Client: The target is an HPt domain-containing protein from Colwelliaceae, possibly just one domain of it: MDFLDDTLIEQYLDVLGFDVFLQTVALYVEQSSIYLQQLDQAIEQQDYAMWQESCHILKSASGNTGLKQVFSKAGELEYSTQEFTKLAQGLAELKQLNKVSIERIQKRLA

The starting binder is an antibody Fv, numbered sequentially along each chain: VH: QVQLQQSGTELVMPGASVKMSCKASGYNFKFNRMHWVKQRPGQGLEWIGSIFPVKDKISHNEKFKGKATLTVDESSSTAYMQLSSLTSEDSAVYFCSRGLGGDGIMDYWGQGTSVTVSS VL: DIVLTQSPAILSVSPGERVSFSCRASQNINDELHWYQQRTNESPRLIIKYASESVSGIPSRFSGSGSGTDFTLSINSVESEDIADYYCQQTFTDSITFGGGTKLELK

Here is the predicted structure of the unmutated complex.
């Protein structure tokens, strides 16, 4: 699975223009940091509701930015019935996918 | 479908200049980099440079600064490369290629333009 | 510039054999190593990106591995259509470079 949905990104570039899409990516960088932090807090508090809500928001944000790997992983984790020790491993993977995805889309637009 | 159609074979004298074209279709020309690659007969691939039309940004291999000039015409979705002060070392096939995702990965290639510099 | 050293220069194999191509970088390039195939009198074709990521339309017998400085392209069962030159490319820096290539030929 590719990290970027190039078809969707080109559609956004065509419809929104380069500068507006750059702003969308900048917003995603800021928002993804916040929601990953909230996933850490959900583990600390053993809070499945907070976990599901934060995964849902990240899934939606990444999907609207064309980040296929983050979208898929966040969706996988959203309704997982696993214990938080296993979800912590999934979160570590999600953080790594997000880091790579941000690097790739920023390089795409540089 | 993505297509890169390059201009035809060039037979030129030493010291002259040549300008070749690469006409793109089937994708958003403005939002994707175009790369140029040199291949001498029986030899490997050498990156010349790239142009990112929307940012008007040109990157060159240091070796080709002053040798190759990269331009685009966005209205015709055409990239150009001009080679100056030609010598026998410039006899090669020159490819244009699209940089997918802006990271220099070349997913579509033109058919190549052959340049022969007569001695 | 980052130097990519491909070895060996020539690989000779029989159809159906597994073959591996080596590319070594002069410095760490993470996973930003890509592989191209060029058949005689054709343009290059992208076959593997980011060391190990598949490319649409490329046969599954092609795979890539490695990170950092040592990278490998593999064909798990060579077919006659795979006879070509193979090049690695790095995009870790803005000064893109290619390896010198490895020629695959049939015995």
């Amino acid at each position: 699975m590719d990290f970027l949905d190039d078809t969707l990104i080109e559609q956004y570039l065509d419809v929104l223009g380069f500068d507006v899409f750059l702003q969308t990516v900048a917003l995603y960088v800021e928002q993804s940091s916040i929601y990953l932090q909230q996933l850490d807090q959900a583990i600390e508090q053993q809070d499945y509701a907070m976990w599901q809500e934060s995964c849902h928001i990240l899934k939606s944000a990444s999907g609207n930015t064309g980040l296929k790997q983050v979208f898929s992983k966040a969706g996988e984790l959203e309704y997982s019935t696993q214990e938080f020790t296993k979800l912590a491993q999934g979160l570590a993977e999600l953080k790594q996918l997000n880091k790579v995805s941000i690097e790739r889309i920023q390089k795409r637009l540089a | 479908q993505v297509q890169l159609q390059q201009s035809g074979t060039e037979l030129v004298m030493p010291g002259a200049s040549v300008k070749m074209s690469c006409k793109a279709s089937g994708y958003n020309f403005k939002f994707n980099r175009m790369h140029w690659v040199k291949q001498r007969p029986g030899q490997g691939l050498e990156w010349i440079g790239s142009i990112f039309p929307v940012k008007d940004k040109i990157s060159h291999n240091e070796k080709f600064k002053g040798k190759a000039t990269l331009t685009v015409d966005e209205s015709s979705s055409t990239a150009y490369m001009q080679l100056s002060s030609l010598t026998s070392e410039d006899s090669a096939v020159y490819f244009c290629s699209r940089g997918l995702g802006g990271d220099g990965i070349m997913d579509y290639w033109g058919q190549g333009t052959s340049v022969t510099v007569s001695s | 510039d980052i130097v990519l050293t491909q070895s060996p220069a020539i690989l000779s194999v029989s159809p159906g054999e597994r073959v591996s191509f080596s590319c070594r970088a002069s410095q760490n390039i993470n996973d930003e190593l890509h592989w191209y195939q060029q058949r005689t009198n054709e343009s290059p074709r992208l076959i593997i990106k980011y060391a190990s990521e598949s490319v649409s339309g490329i046969p599954s017998r092609f795979s890539g591995s490695g990170s950092g400085t040592d990278f490998t392209l593999s064909i798990n069962s060579v077919e006659s259509e795979d006879i070509a030159d193979y090049y690695c490319q790095q995009t870790f820096t803005d000064s893109i470079t290619f390896g010198g290539g490895t020629k695959l030929e049939l015995k």

Where do they meet?

Consultant: The heavy chain covers target helix residues Asp6, Glu10, Leu13, Asp14 and Phe18, plus Lys107, Arg108 and Ala110 at the C-terminal end. The light chain forms salt bridges with target Asp2, Arg104 and Lys107. All structures and outcomes here are computed predictions, with no experimental check.

Client: The first candidate changes heavy-chain valine 54 to threonine and aspartate 103 to isoleucine. Val54, in CDR-H2, rests on target Phe18, and Asp103, in CDR-H3, on target Lys107. What happens?

Consultant: It ranks level with the start, which remains the current lead. Thr54 lets go of Phe18, while Ile103 lies against Lys107 and Arg108. Gains and losses may cancel.

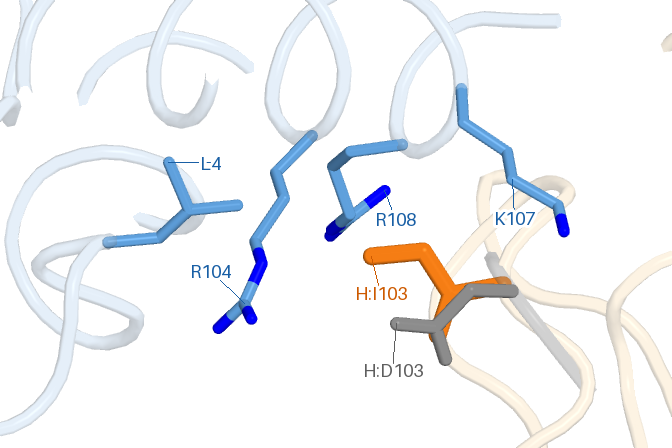
Heavy-chain aspartate 103 to isoleucine near target Lys107 and Arg108, with the old side chain gray, the new one orange and target residues blue. In every panel, a dashed line is a polar contact in that particular model; the description keeps to bonds found in a majority of the models.

Client: What about heavy-chain phenylalanine 31 to tyrosine with glycine 101 to isoleucine? Phe31, in CDR-H1, touches target Leu13 and Asp14, and its backbone hydrogen-bonds to Arg108. Gly101 only grazes Arg108.

Consultant: The ranking holds steady. Tyr31 covers Leu13 and Phe18 and keeps the backbone bond. Ile101 merely brushes target Asp6, so its bulk probably adds little here.

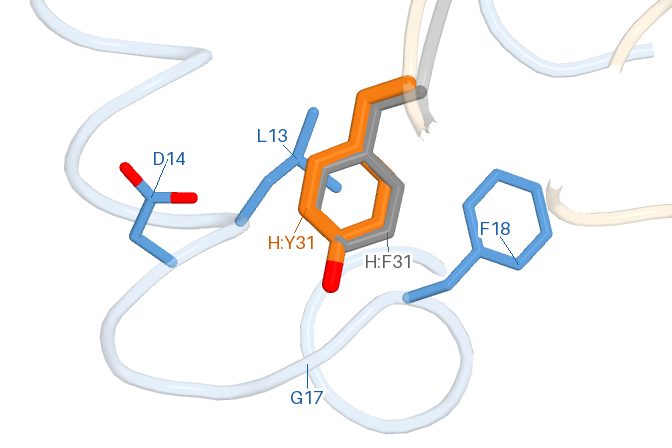
Heavy-chain phenylalanine 31 to tyrosine, with target Leu13, Asp14 and Phe18.

Client: And heavy-chain leucine 100 to isoleucine with aspartate 103 to tyrosine? The old residues rest on target Asp6 and Lys107, respectively.

Consultant: This ties with the current lead. Ile100 hardly reaches Asp6, and Tyr103 takes over the Lys107 contact. Position 103 seems to tolerate uncharged side chains.

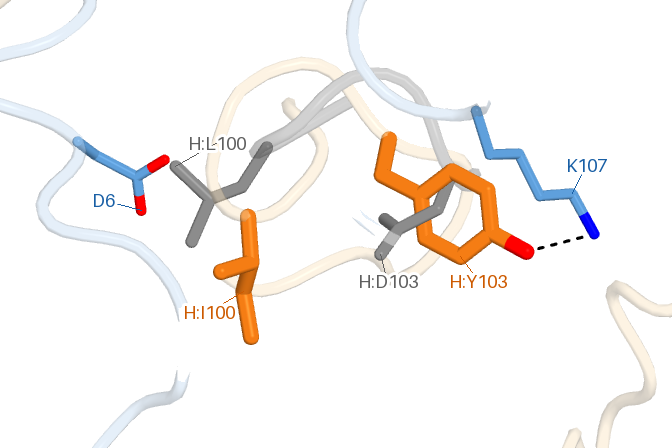
Heavy-chain leucine 100 to isoleucine and aspartate 103 to tyrosine, with target Asp6 and Lys107.

Client: Take heavy-chain lysine 55 to arginine and leucine 100 to valine. Lys55 lies across target Phe18 and Ala110, and Leu100 against Asp6.

Consultant: It ranks about the same. Arg55 keeps Phe18 and hydrogen-bonds to the Ala110 backbone, while Val100 shifts to target Arg108. These look like even exchanges.

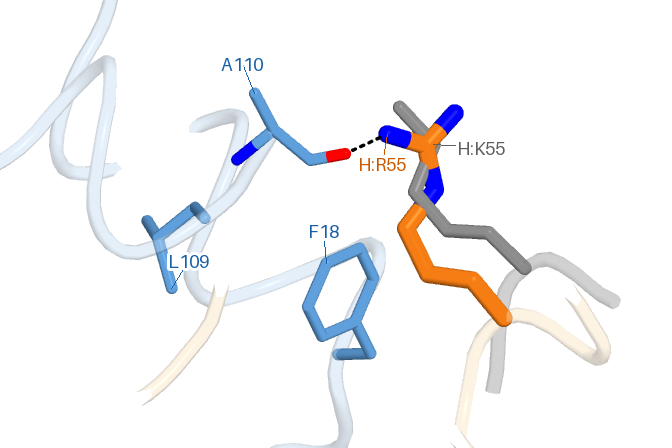
Heavy-chain lysine 55 to arginine, with target Phe18, Leu109 and Ala110.

Client: How about heavy-chain asparagine 32 to alanine with light-chain tyrosine 50 to leucine? Asn32 hydrogen-bonds to target Glu10 and Arg108, and Tyr50 leans on Arg104.

Consultant: That candidate ranks lower. Ala32 has no lasting contact, while Leu50 still meets Arg104 but lacks an aromatic face for its positive charge. Either loss could be responsible.

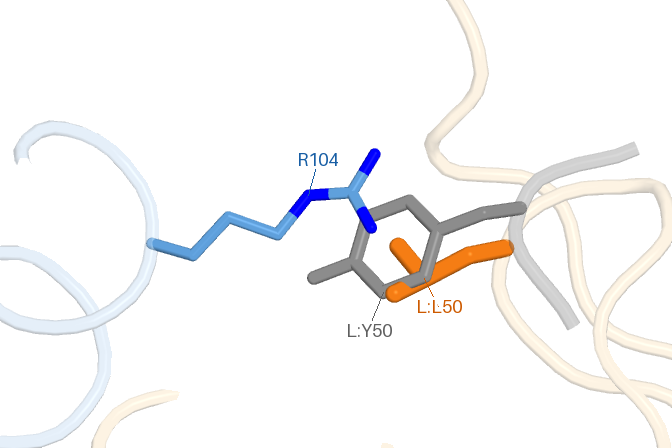
Light-chain tyrosine 50 to leucine, with target Arg104.

Client: Suppose we change heavy-chain valine 54 to tryptophan and lysine 55 to leucine. Both old residues touch target Phe18, and Lys55 also reaches Ala110.

Consultant: There is no real change in rank. Trp54 stays on Phe18 and Leu55 loses its contacts. Heavy-chain Phe52 moves onto Phe18 and Asn28 engages target Glu10, perhaps compensating.

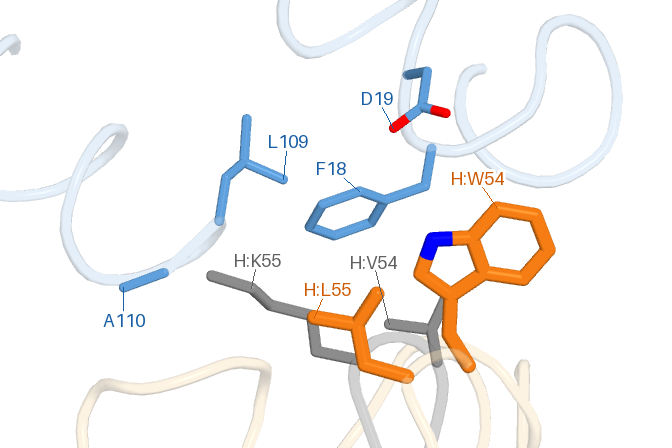
Heavy-chain valine 54 to tryptophan and lysine 55 to leucine, with target Phe18 and Ala110.

Client: What of heavy-chain glycine 102 to lysine and aspartate 103 to arginine? Gly102 skims target Lys107 and Arg108, and Asp103 touches Lys107.

Consultant: It ranks far lower, and the complex cannot be placed reliably, leaving no contacts to interpret. Two added positive charges are probably repelled by Lys107 and Arg108, though crowding could contribute. Losing the aspartate alone is an unlikely cause, since isoleucine and tyrosine are tolerated there.

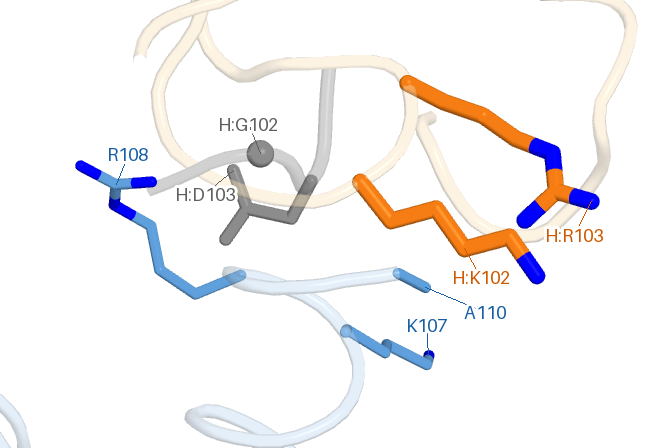
Heavy-chain glycine 102 to lysine and aspartate 103 to arginine, with target Lys107 and Arg108.

Client: Consider heavy-chain phenylalanine 52 to leucine, leucine 100 to asparagine and glycine 101 to proline. Phe52 rests on target Ala110, Leu100 on Asp6, and Gly101 grazes Arg108.

Consultant: The trio ranks lower. Pro101 contacts Asp6 and Arg108, with a backbone hydrogen bond to the latter, but Leu52 and Asn100 scarcely reach the target. Heavy-chain Arg33 and Lys55 also release Ala110, so a looser hold on the target's end may be the cost.

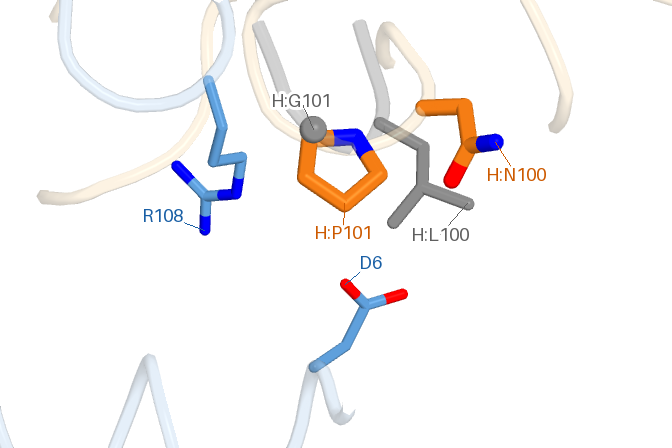
Heavy-chain leucine 100 to asparagine and glycine 101 to proline, with target Asp6 and Arg108.

Client: And heavy-chain phenylalanine 31 to tyrosine, arginine 33 to lysine and phenylalanine 52 to tyrosine? Phe31 contacts target Leu13, Asp14 and Arg108. Arg33 hydrogen-bonds to the backbone of Ala110, which Phe52 also touches.

Consultant: This ranks higher and becomes the current lead, carrying all three forward. Tyr31 spans Leu13 and Phe18, Lys33 has no steady contact, and Tyr52 lies lightly along the target's end. Heavy-chain Asp103 gains a salt bridge to Arg108, and Leu100 settles against that arginine. This rearrangement may explain the gain, but no single substitution can take credit.

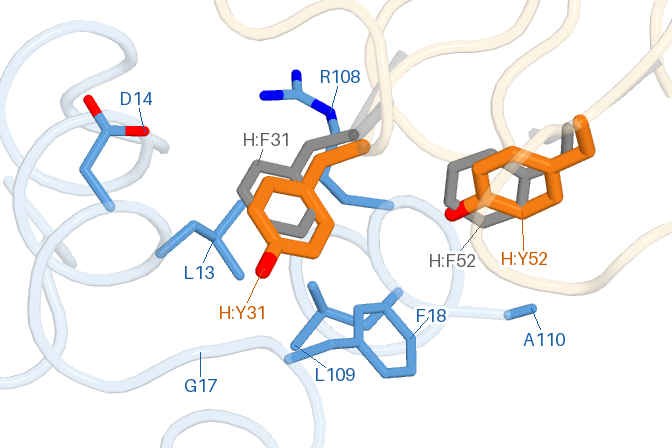
Heavy-chain phenylalanine 31 to tyrosine and phenylalanine 52 to tyrosine, with target Leu13, Phe18, Arg108 and Ala110.

Client: From there, what about heavy-chain asparagine 32 to serine and light-chain threonine 93 to serine? Asn32 hydrogen-bonds to target Glu10, while Thr93 has no regular partner.

Consultant: It ranks alongside the current lead and is not kept. Neither serine holds the target, though heavy-chain Leu100 gains a backbone hydrogen bond to Arg108. The bond from Asn32 appears dispensable here.

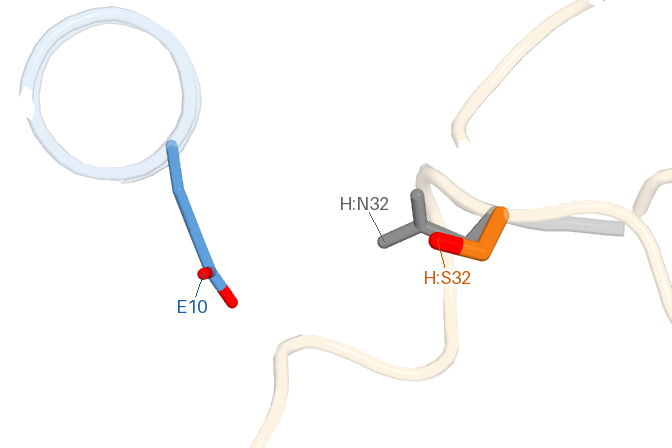
Heavy-chain asparagine 32 to serine, with target Glu10.

Client: How do heavy-chain asparagine 28 to lysine and leucine 100 to tyrosine fare? Asn28 hydrogen-bonds to target Asp14, and Leu100 rests on Arg108.

Consultant: The rank is essentially unchanged. Lys28 touches Glu10 and forms a salt bridge with Asp14. Tyr100 reaches target Leu4, Asp6 and Arg108, hydrogen-bonding to Asp6. However, heavy-chain Asp103 loses its salt bridge to Arg108, possibly offsetting those gains.

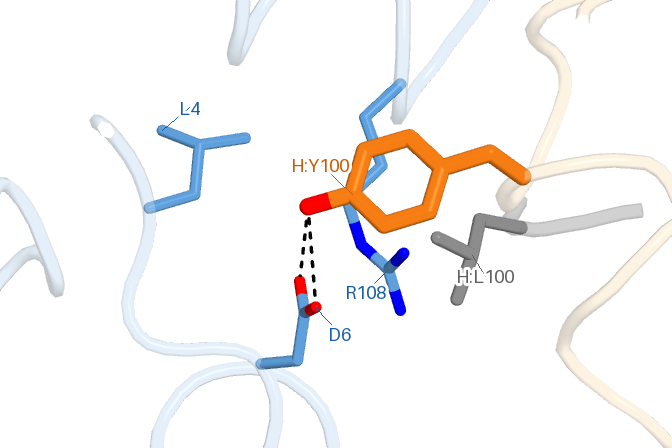
Heavy-chain leucine 100 to tyrosine, with target Leu4, Asp6 and Arg108.

Client: What about heavy-chain leucine 100 to valine with glycine 101 to isoleucine? Leu100 lies on target Arg108, which Gly101 only brushes.

Consultant: The pair ranks higher, giving a new current lead. Val100 touches Asp6 and its backbone hydrogen-bonds to Arg108. Ile101 lies along target Asp6, Ile9, Glu10 and Leu13, plausibly burying the helix's hydrophobic face. Each substitution appears in an earlier tied candidate, so the benefit seems to depend on their pairing or their surroundings.

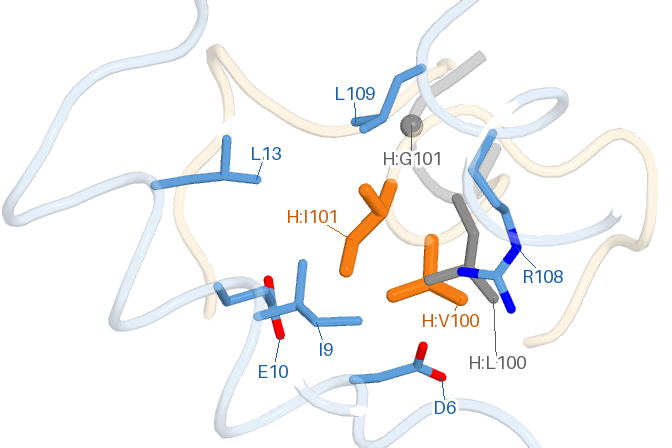
Heavy-chain leucine 100 to valine and glycine 101 to isoleucine, with target Asp6, Ile9, Glu10, Leu13 and Arg108.

Client: Take heavy-chain asparagine 32 to serine and tyrosine 52 to phenylalanine. Asn32 hydrogen-bonds to target Glu10, and Tyr52 now does so to the Arg108 backbone.

Consultant: It ranks higher, and both substitutions enter the current lead. Ser32 makes no lasting contact and Phe52 only slight ones, so their own contacts do not explain the result. Heavy-chain Asn28 now rests on Glu10 and adds a backbone hydrogen bond there, which may reflect a better-seated CDR-H1.

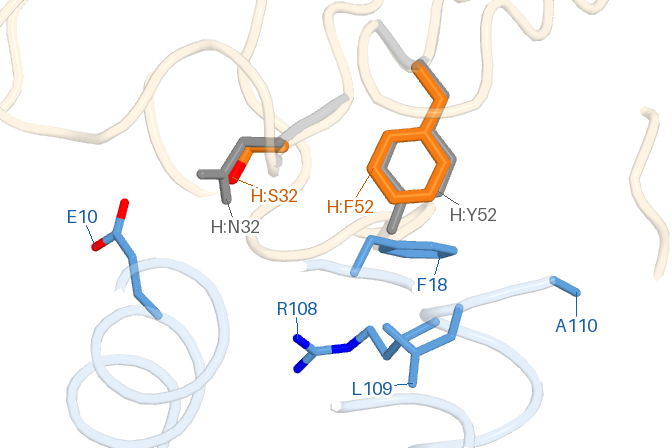
Heavy-chain asparagine 32 to serine and tyrosine 52 to phenylalanine, with target Glu10, Phe18 and Arg108.

Client: And heavy-chain tyrosine 31 to phenylalanine with valine 100 to leucine? Tyr31 covers target Leu13 and Phe18 and hydrogen-bonds to the Leu13 backbone. Val100 contacts Asp6 and Arg108.

Consultant: This candidate ranks lower. Leu100 keeps the valine's contacts, but Phe31 trades Phe18 for Asp14 and loses the hydrogen bond, while heavy-chain Asn28 releases Glu10. That suggests the tyrosine hydroxyl matters in this setting, though it is not tested alone.

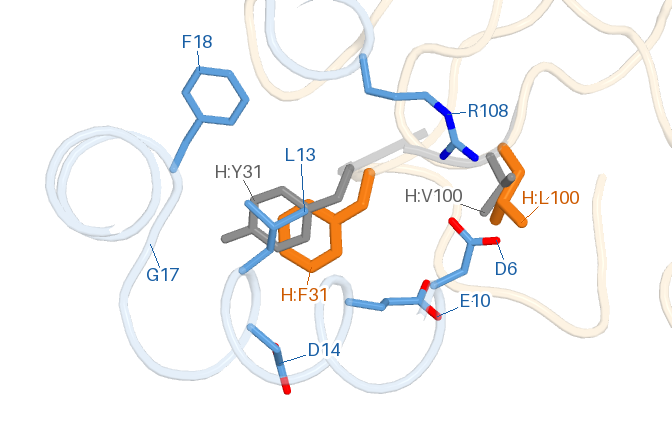
Heavy-chain tyrosine 31 to phenylalanine and valine 100 to leucine, with target Asp6, Leu13, Phe18 and Arg108.

Client: Consider heavy-chain tyrosine 31 to arginine and lysine 57 to arginine. Tyr31 holds target Leu13 and Phe18, while Lys57 grazes Ala110.

Consultant: Against the current lead, it ranks lower. Arg31 touches Leu13 and Phe18 and forms a salt bridge with Asp14, and Arg57 hydrogen-bonds to the Ala110 backbone. Those gains may not repay the lost bonds from heavy-chain Tyr31 to Leu13, Asn28 to Glu10 and Val100 to Arg108.

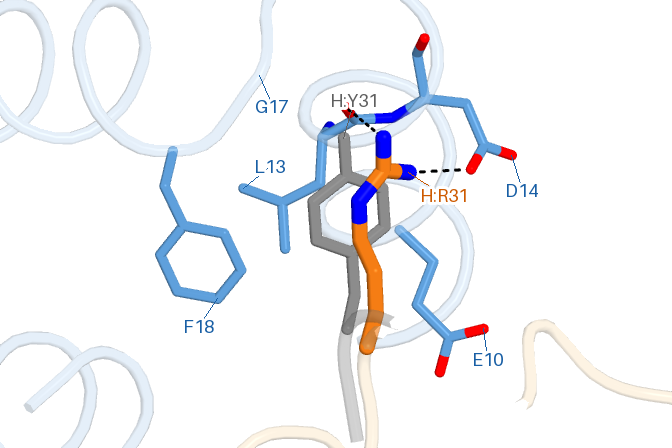
Heavy-chain tyrosine 31 to arginine, with target Leu13, Asp14 and Phe18.

Client: What about heavy-chain tyrosine 27 to glutamine, asparagine 28 to aspartate and tyrosine 31 to phenylalanine? Tyr27 skims target Glu10, Asn28 hydrogen-bonds to Glu10 and Asp14, and Tyr31 holds Leu13 and Phe18.

Consultant: It ranks far lower. Gln27 still only skims Glu10, and Phe31 keeps its packing without the hydrogen bond. Asp28 loses both bonds and puts a negative charge beside Asp14. Repulsion probably contributes, on top of the missing hydroxyl.

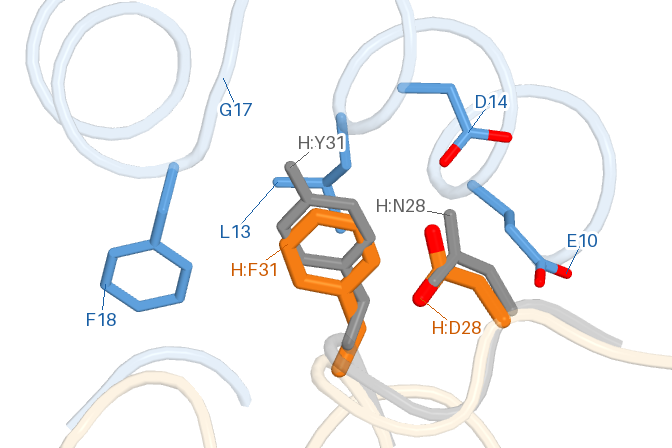
Heavy-chain asparagine 28 to aspartate and tyrosine 31 to phenylalanine, with target Glu10, Leu13, Asp14 and Phe18.

Client: Which design is best overall?

Consultant: The current lead, which ranks far higher than the start and has a confidently predicted interface. It carries heavy-chain Tyr31, Ser32, Lys33, Val100 and Ile101, with position 52 back at phenylalanine: VH: QVQLQQSGTELVMPGASVKMSCKASGYNFKYSKMHWVKQRPGQGLEWIGSIFPVKDKISHNEKFKGKATLTVDESSSTAYMQLSSLTSEDSAVYFCSRGVIGDGIMDYWGQGTSVTVSS VL: DIVLTQSPAILSVSPGERVSFSCRASQNINDELHWYQQRTNESPRLIIKYASESVSGIPSRFSGSGSGTDFTLSINSVESEDIADYYCQQTFTDSITFGGGTKLELK

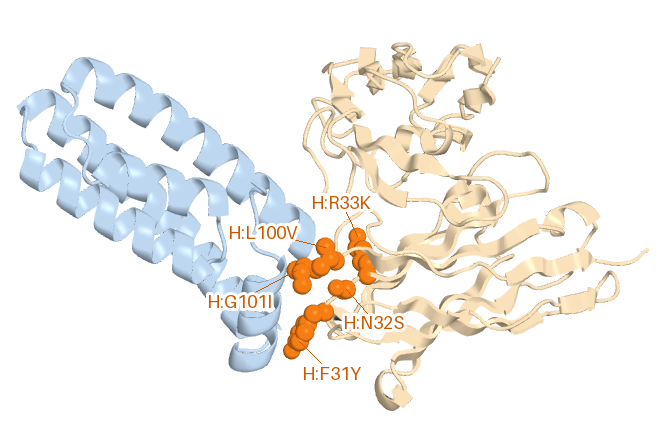
The whole final complex, with the target pale blue, the binder pale orange and side chains that differ from the start as orange spheres.

Client: So what does this target want from a binder?

Consultant: The predictions favor covering target Ile9, Leu13 and Phe18 with heavy-chain Ile101 and Tyr31, whose hydroxyl can also bond to the backbone. They favor small, branched Val100 alongside, and a hydrogen-bond donor such as heavy-chain Asn28 facing Glu10 and Asp14. Heavy-chain positions 54 and 55 border Phe18 and appear more forgiving.

On the basic side, the favored design pairs heavy-chain Asp103 with target Arg108, light-chain Glu32 with Lys107, and light-chain Asp31 and Glu53 with Arg104, beside aromatic Tyr50. Light-chain Lys49 meets target Asp2. These light-chain salt bridges are never varied, so their importance is inferred.

The predictions argue against negative charge at heavy-chain 28, paired positive charges at heavy-chain 102 and 103, and giving up Tyr31 once its hydrogen bond has formed. Since the substitutions always come in groups, these preferences are best supported in combination.